# Mutating a minibinder against a Bradyrhizobium DUF2635 protein

Target, a DUF2635 domain-containing protein from an unclassified Bradyrhizobium: MKNVFVKPARDADGNPMLVRDPQTMTPLDPAGEWKPLSQFWSRRLRDADVIEAAASPATVIAPPASPAQPLG

Starting design, a 78-residue minibinder: LLAIYRRRIAILKRIRMPLIMLLRMLEANAGMGLTKPIRIARQARIYVETLIAMYQIKVEEEKERLRAQGQEPPDDDN

This is the structural model for those sequences.
Amino acid sequence: MKNVFVKPARDADGNPMLVRDPQTMTPLDPAGEWKPLSQFWSRRLRDADVIEAAASPATVIAPPASPAQPLG
Amino acid sequence: LLAIYRRRIAILKRIRMPLIMLLRMLEANAGMGLTKPIRIARQARIYVETLIAMYQIKVEEEKERLRAQGQEPPDDDN
Repeated sequence: MKNVFVKPARDADGNPMLVRDPQTMTPLDPAGEWKPLSQFWSRRLRDADVIEAAASPATVIAPPASPAQPLG
Repeated sequence: LLAIYRRRIAILKRIRMPLIMLLRMLEANAGMGLTKPIRIARQARIYVETLIAMYQIKVEEEKERLRAQGQEPPDDDN
């Protein structure tokens, strides 16, 4: 079973999307939670309703990461 | 009980399609004043998809319960 650390995506106003875990029907923690990479959570990532995040603080990301690579 | 959950999944999937189309129409016609309706429609889609997933879990749980009783769960009625 592969697990991913996911947190709710933010809208343009900075408010987190309300996403619930279908097993518990409780809202996903805005700081993020470990979830199995099920069809539900894969779809949430695909639709950008949640984002994959690091479980611990990134050590250093000195330049901002470029989110898009048009070559693939 | 299995048939009830499967029916609810089917109904929710039929509701999900118009939500997807509505969201596409709102985004295609988005001026700056449509941010709130788009968020509402997106939240509604997420909620419907969450309920679908919840009922899919209930289907698997019910199948396990029937197997524990020595029964073979019925196939999907599609």

The site combines a target loop, carrying D11, M17, L18, V19, P22 and M25, with the target's helical residues F40, R43, R44 and D47 and the neighboring D49. The binder lays its second helix across this surface. At one end, binder R39, R42 and R45 meet the target's aspartates. Binder Q43, I46 and E49 occupy the middle, and T50, A53, M54 and I57 gather around target P22 at the other end.

All structures here are computed, so every effect on binding is a prediction, not a measurement.

## Step 1: R45M/I46Q

R45M/I46Q is evaluated for its effect on binding, and the predicted call is unfavorable. On helix 2, binder R45 rests against target D47 and forms a salt bridge with target D49, whereas the uncharged methionine finds no lasting partner. Binder Q46 keeps the isoleucine's contact with target V19 but not with D49. Nearby, binder R42 and Q43 lose hydrogen bonds to the backbone of target A48 and L18, although binder R39 gains a salt bridge to target D13.

Removing a positive charge beside an acidic patch is a plausible cost, but the two mutations cannot be separated. The starting design stays.

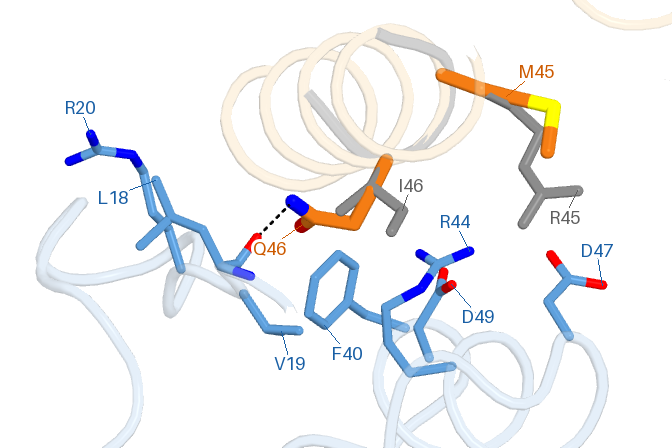
R45M/I46Q near target V19, D47 and D49, with old side chains in gray, new ones in orange and target residues in blue. Each close-up shows one of several predicted models, with close polar atoms joined by dashes; the text follows the consensus of the predictions, so the two can differ.

## Step 2: E27R/E61Q

If E27R/E61Q is introduced, binding is expected to stay about the same. Binder positions 27, on helix 1, and 61, on helix 2, make no sustained contact with the target before or after. Binder R42 loses its hydrogen bond to the backbone of target D47 at no evident cost. The pair is not kept.

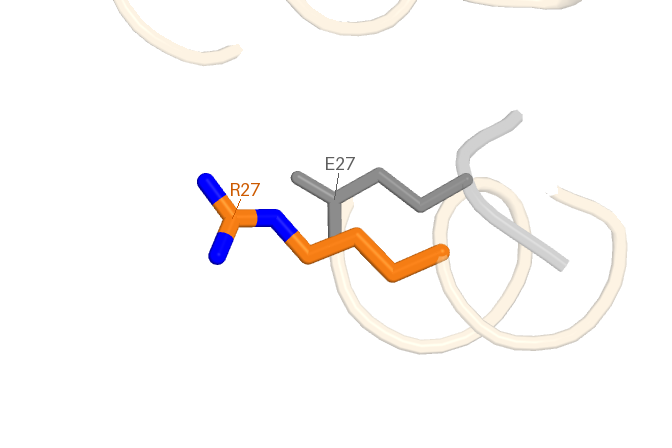
E27R on the binder, with no target residue near enough to draw.

## Step 3: Y47F/E49S

As a variant of the best design so far, Y47F/E49S is predicted to be about equally effective. Binder Y47 only grazes target M25, and phenylalanine gives up even that. Binder E49 packs against target R44 and forms a salt bridge with it, while the short serine merely brushes target F40 and R44. The glutamate also lies near the negative target D47, so relief of that repulsion may offset the lost bridge. Neither mutation is carried forward.

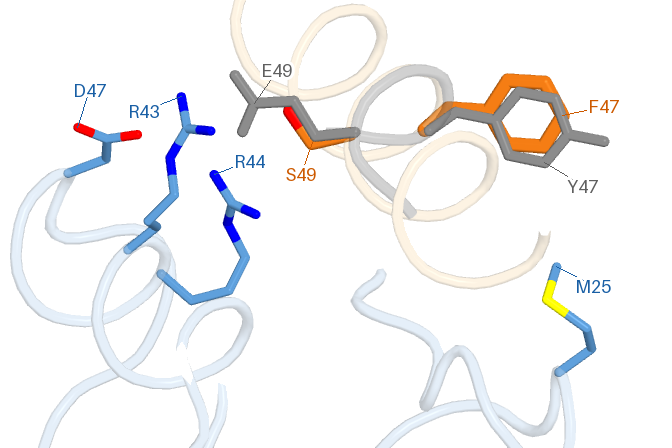
Y47F/E49S with target M25, R43, R44 and D47.

## Step 4: R39H/Q43E/E49M/T50V

Here is what R39H/Q43E/E49M/T50V does to this binder: it sharply lowers predicted affinity. Beforehand, binder R39 and E49 form salt bridges with target D11 and R44, binder Q43 hydrogen-bonds to the backbone of target L18, and binder T50 nestles among target R20, P22, M25 and F40. The variant cannot be placed reliably, so its contacts are unknown. Altering polar groups all along the helix may remove too much at once. The starting design stands.

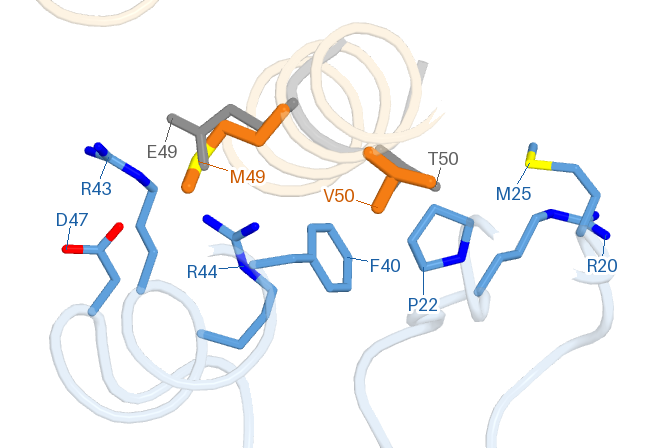
E49M and T50V overlaid on the earlier pose, near target P22, M25, F40 and R44.

## Step 5: A53V/M54I

When A53V/M54I is modeled, the stability of the complex is essentially unaffected. Binder V53 touches target P22 and F40 as alanine does, and binder I54 takes over the methionine's contacts with target P22 and M25. Among the shifts elsewhere, binder T35 reaches target A12 and binder T50 leaves target M25. This nonpolar patch seems to accept modest changes in hydrophobic shape without rewarding them. The pair is set aside.

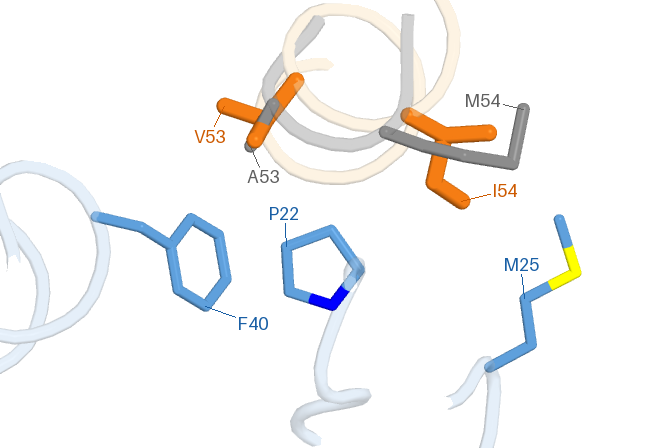
A53V/M54I beside target P22, M25 and F40.

## Step 6: E49Q/M54D

E49Q/M54D is flagged for a possible loss of predicted affinity. The binder settles in a different pose. Its residue 49 leaves target R44 for M17 and L18, hydrogen-bonding to the L18 backbone. Its residue 54 trades packing against target P22 and M25 for a salt bridge with target R20. Aspartate probably suits the nonpolar patch poorly, which could drive the move, but it is not tested alone. The variant is dropped.

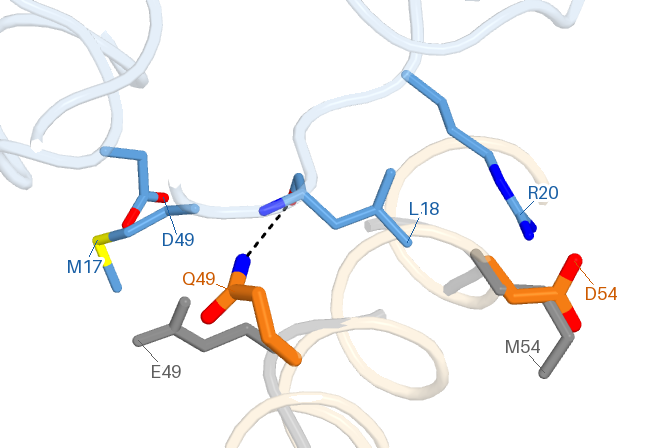
E49Q/M54D with the old binder overlaid on the new pose, near target M17, L18, R20 and D49.

## Step 7: Q43M/E49G

The computed call on Q43M/E49G is strongly unfavorable for binding. No dependable pose emerges. Methionine cannot reproduce the side-chain hydrogen bonding of binder Q43, which engages the backbone of target L18. Glycine removes the side chain that meets target R44 and tends to loosen a helix. Since serine is tolerated at binder position 49 in step 3, the missing salt bridge alone is an unlikely explanation. Both mutations are discarded.

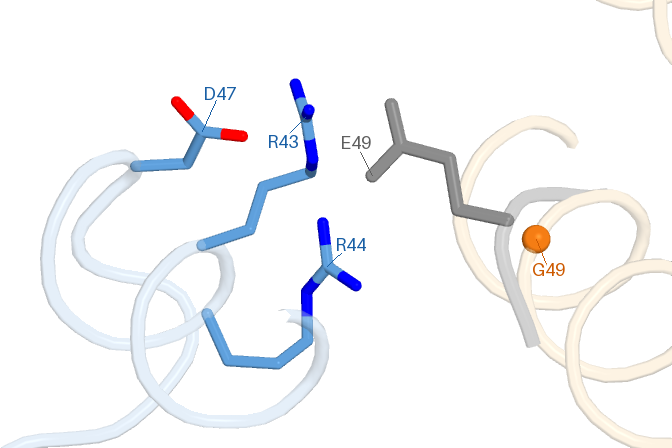
E49G overlaid on the earlier pose, near target R43, R44 and D47.

## Step 8: I20V/G31H/P37E/D75E

If I20V/G31H/P37E/D75E is introduced, binding is predicted to improve. Binder position 20 lies on helix 1, position 37 on helix 2, and positions 31 and 75 in loops. None engages the target steadily in either design, so contacts do not explain the gain. Replacing a proline might steady the binding helix, but that is conjecture with four mutations made together. All four are kept in the new best design so far.

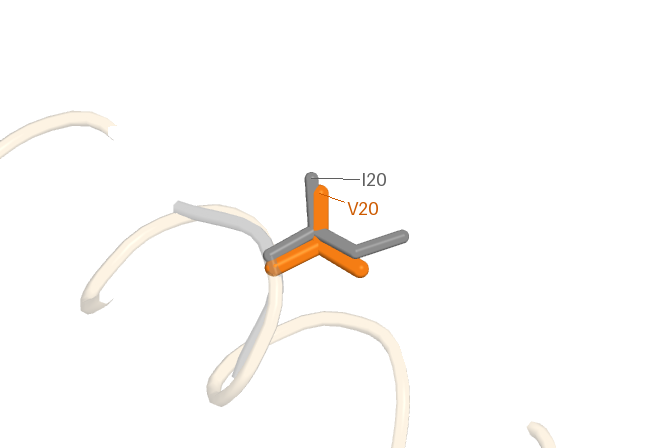
I20V on the binder, with no target residue within drawing range.

## Step 9: Q43M/T50V

As a variant of the best design so far, Q43M/T50V is predicted to be a far weaker binder. Binder Q43 lies against target M17 and L18, and binder T50 against target R20, P22, M25 and F40, but the variant has no trustworthy placement. Valine is close to threonine in shape and lacks its hydroxyl, so lost polarity at either position may matter. Each mutation has appeared in an earlier large loss, and neither is isolated. The step 8 design stays.

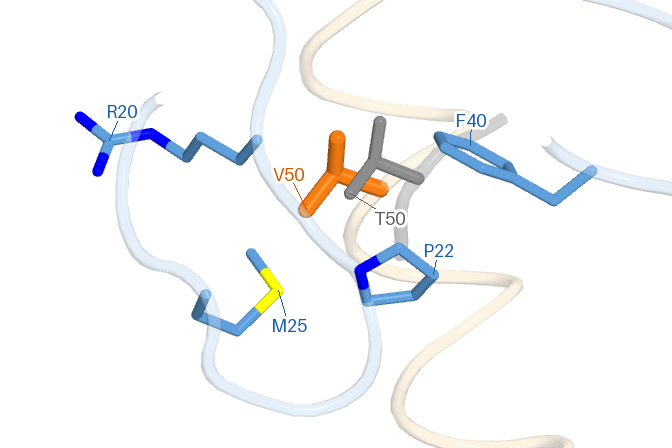
T50V overlaid on the earlier pose, among target R20, P22, M25 and F40.

## Step 10: I46V/Y47E/E49H/M54I

I46V/Y47E/E49H/M54I greatly lowers this binder's modeled affinity. The mutations shorten the side chain against target V19 and D49, put an acid at the edge of target R20 and M25, and remove the negative partner of target R44. The resulting pose is too uncertain to read. M54I is tolerated in step 5, which points tentatively to the other three or to the combination. None is retained.

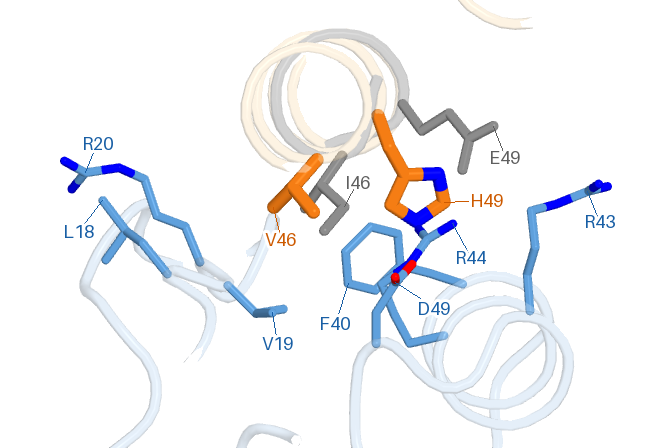
I46V and E49H overlaid on the earlier pose, near target V19, F40, R44 and D49.

## Step 11: R42Y/R45Y

When R42Y/R45Y is modeled, the complex is strongly destabilized. In the best design so far, binder R42 forms a salt bridge with target D49, hydrogen-bonds to the backbone of target A48 and leans on target M17. Binder R45 pairs with target D47 and D49. Tyrosines offer this acidic patch bulk without charge, a likely reason that no clear binding mode remains. Both arginines stay.

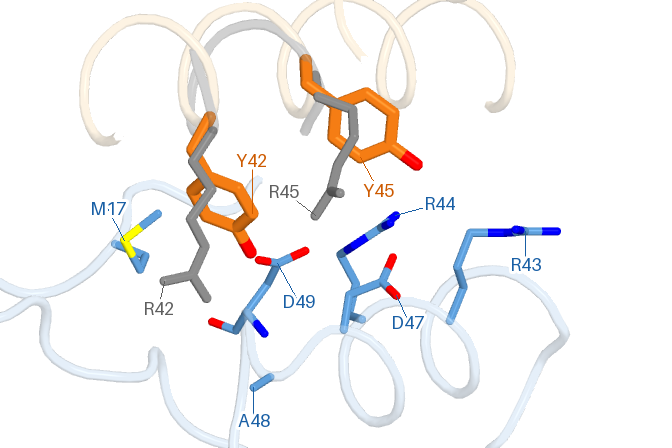
R42Y/R45Y overlaid on the earlier pose, near target M17, D47, A48 and D49.

## Step 12: Q43E/I46T

The flag on Q43E/I46T is that predicted affinity may be unchanged. Binder E43 only skims target M17 and loses the glutamine's hydrogen bond to target L18. Binder T46 gives up target V19, but packs against target R44 and hydrogen-bonds to target D49. Binder R45 also comes near the like-charged target R44. The new hydrogen bond may compensate for the old, which is evidently dispensable in this setting. The pair is not adopted.

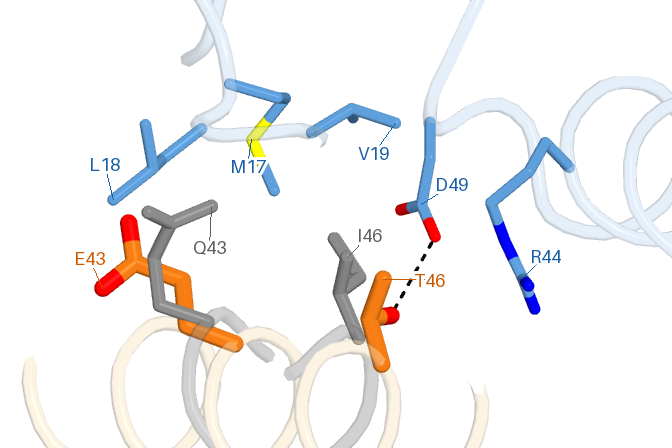
Q43E/I46T with target M17, L18, V19, R44 and D49.

## Step 13: Q43Y/R45W

Q43Y/R45W is evaluated for binding, and the prediction is strongly unfavorable. Large aromatic rings replace the binder glutamine that meets target M17 and L18 and the binder arginine that pairs with target D47 and D49. Crowding and lost charge are both plausible causes, though the variant yields no reliable structure in which to check them. It goes no further.

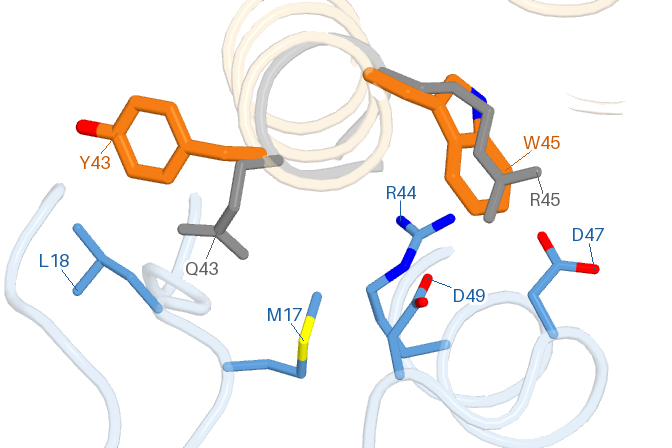
Q43Y/R45W overlaid on the earlier pose, near target M17, L18, D47 and D49.

## Step 14: I46Y/T50I

If I46Y/T50I is introduced, binding is expected to weaken greatly. Binder I46 fits against target V19 and D49, and binder T50 sits a helical turn away beside target P22 and F40. Both replacements are larger, and the variant's position on the target is unresolved. The middle of the interface may have little spare room, and isoleucine also lacks the threonine hydroxyl. The step 8 design holds.

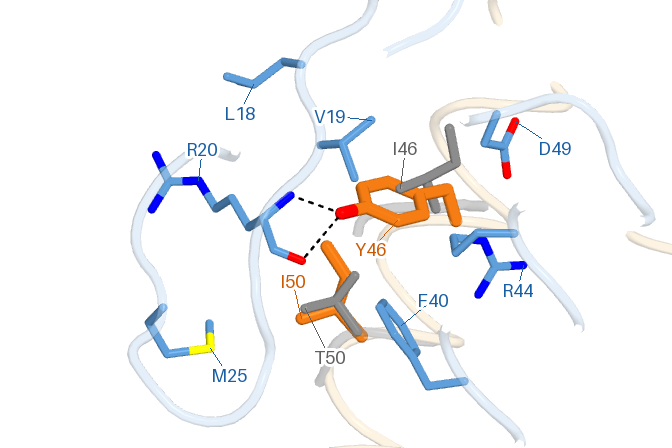
I46Y/T50I with target V19, R20, M25, F40 and D49.

## Step 15: R39F/R42F/L51R/A53I

Against the best design so far, R39F/R42F/L51R/A53I is computed to be a much weaker binder. Phenylalanines cannot supply the salt bridges from binder R39 to target D11 and D13, or from binder R42 to target D49. L51R adds charge at the fringe of target M25, and A53I adds bulk at target P22 and F40. Lost charge pairing would agree with step 11, but without a credible pose the cause remains open. All four are rejected.

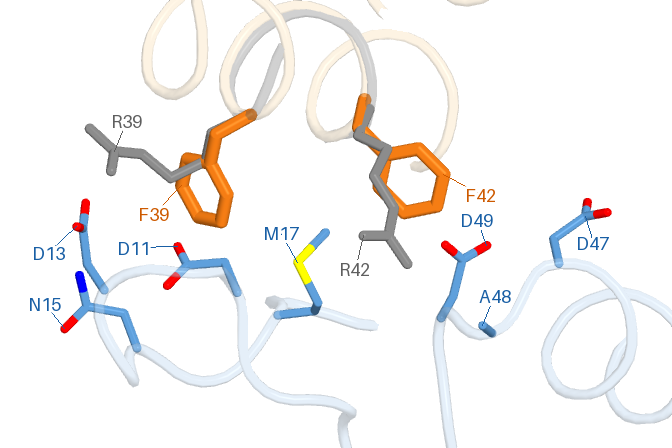
R39F and R42F overlaid on the earlier pose, near target D11, D13, M17 and D49.

## Step 16: E27R/E64R

Here is what E27R/E64R does to this binder: it raises predicted affinity. Neither binder position 27, on helix 1, nor 64, on helix 2, holds a contact with the target in either form. Binder R39 does regain a hydrogen bond to the backbone of target P16, as in the starting design. E27R makes little difference alongside E61Q in step 2, so E64R, the pairing or the newer background could be responsible, presumably indirectly. Both mutations join the best design so far.

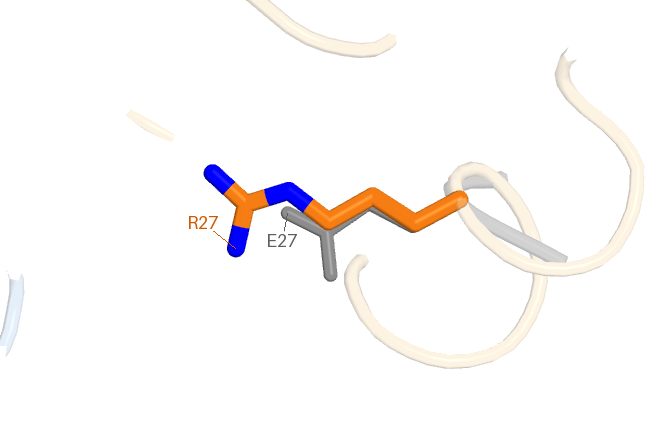
E27R in close-up, with no target residue close enough to show.

## Step 17: A10R/A41V

When A10R/A41V is modeled, the complex is stabilized. Binder positions 10, on helix 1, and 41, on helix 2, have no persistent target contact before or after. Elsewhere, binder T35 now rests on target A12 and binder R39 on target M17. A small adjustment of helix 2 against the target loop could account for the gain, though it cannot be assigned to either mutation. Both are carried forward.

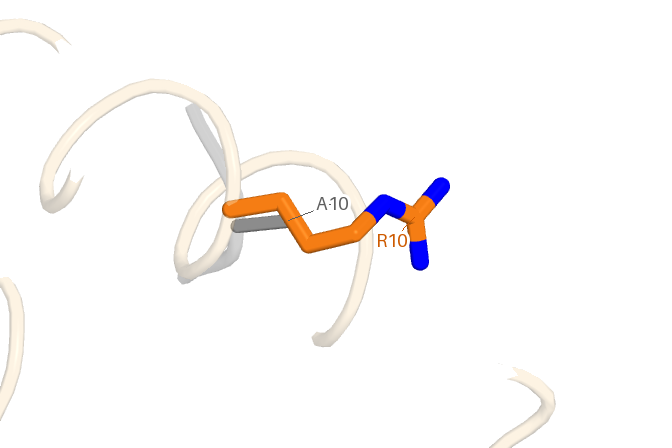
A10R on the binder, with no target residue near enough to appear.

## The resulting design

The best design overall comes from step 17: LLAIYRRRIRILKRIRMPLVMLLRMLRANAHMGLTKEIRIVRQARIYVETLIAMYQIKVEEEKRRLRAQGQEPPEDDN

It carries A10R/I20V/E27R/G31H/P37E/A41V/E64R/D75E and is predicted to bind far better than the start, with a confidently modeled interface.

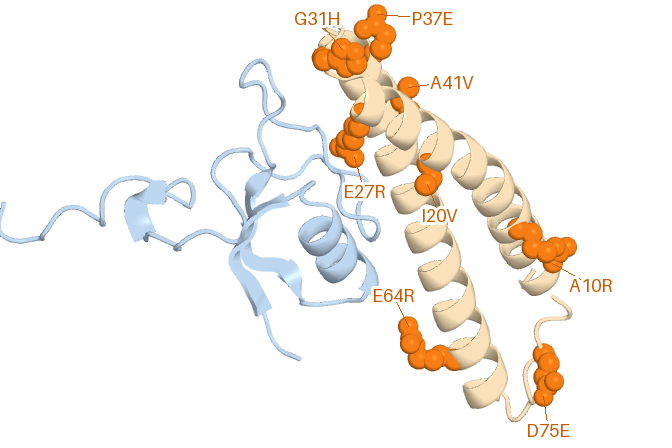
The whole final complex, with the target in pale blue, the binder in pale orange and side chains that differ from the start as orange spheres.

## What this target wants from a binder

The predictions favor a helix that is positive at one end of its binding face and nonpolar at the other. Arginines at binder positions 39, 42 and 45 pair with target D11, D49 and D47, respectively. Every variant that replaces any of them fares worse, though always with more than one mutation. Binder A53, M54 and I57 supply hydrophobic cover for target P22 and its surroundings, where A53V/M54I is also accepted.

In the middle, the models favor modestly sized binder side chains: Q43 with I46, or about equally E43 with T46, and threonine at 50. Binder E49 pairs with target R44, but serine can stand in. Judging from combined mutations, the changes to avoid are aromatics at binder positions 39, 42, 43, 45 and 46, methionine at 43, glycine at 49, valine or isoleucine at 50, and aspartate at 54. Every predicted gain comes from keeping this binding face and mutating positions outside it.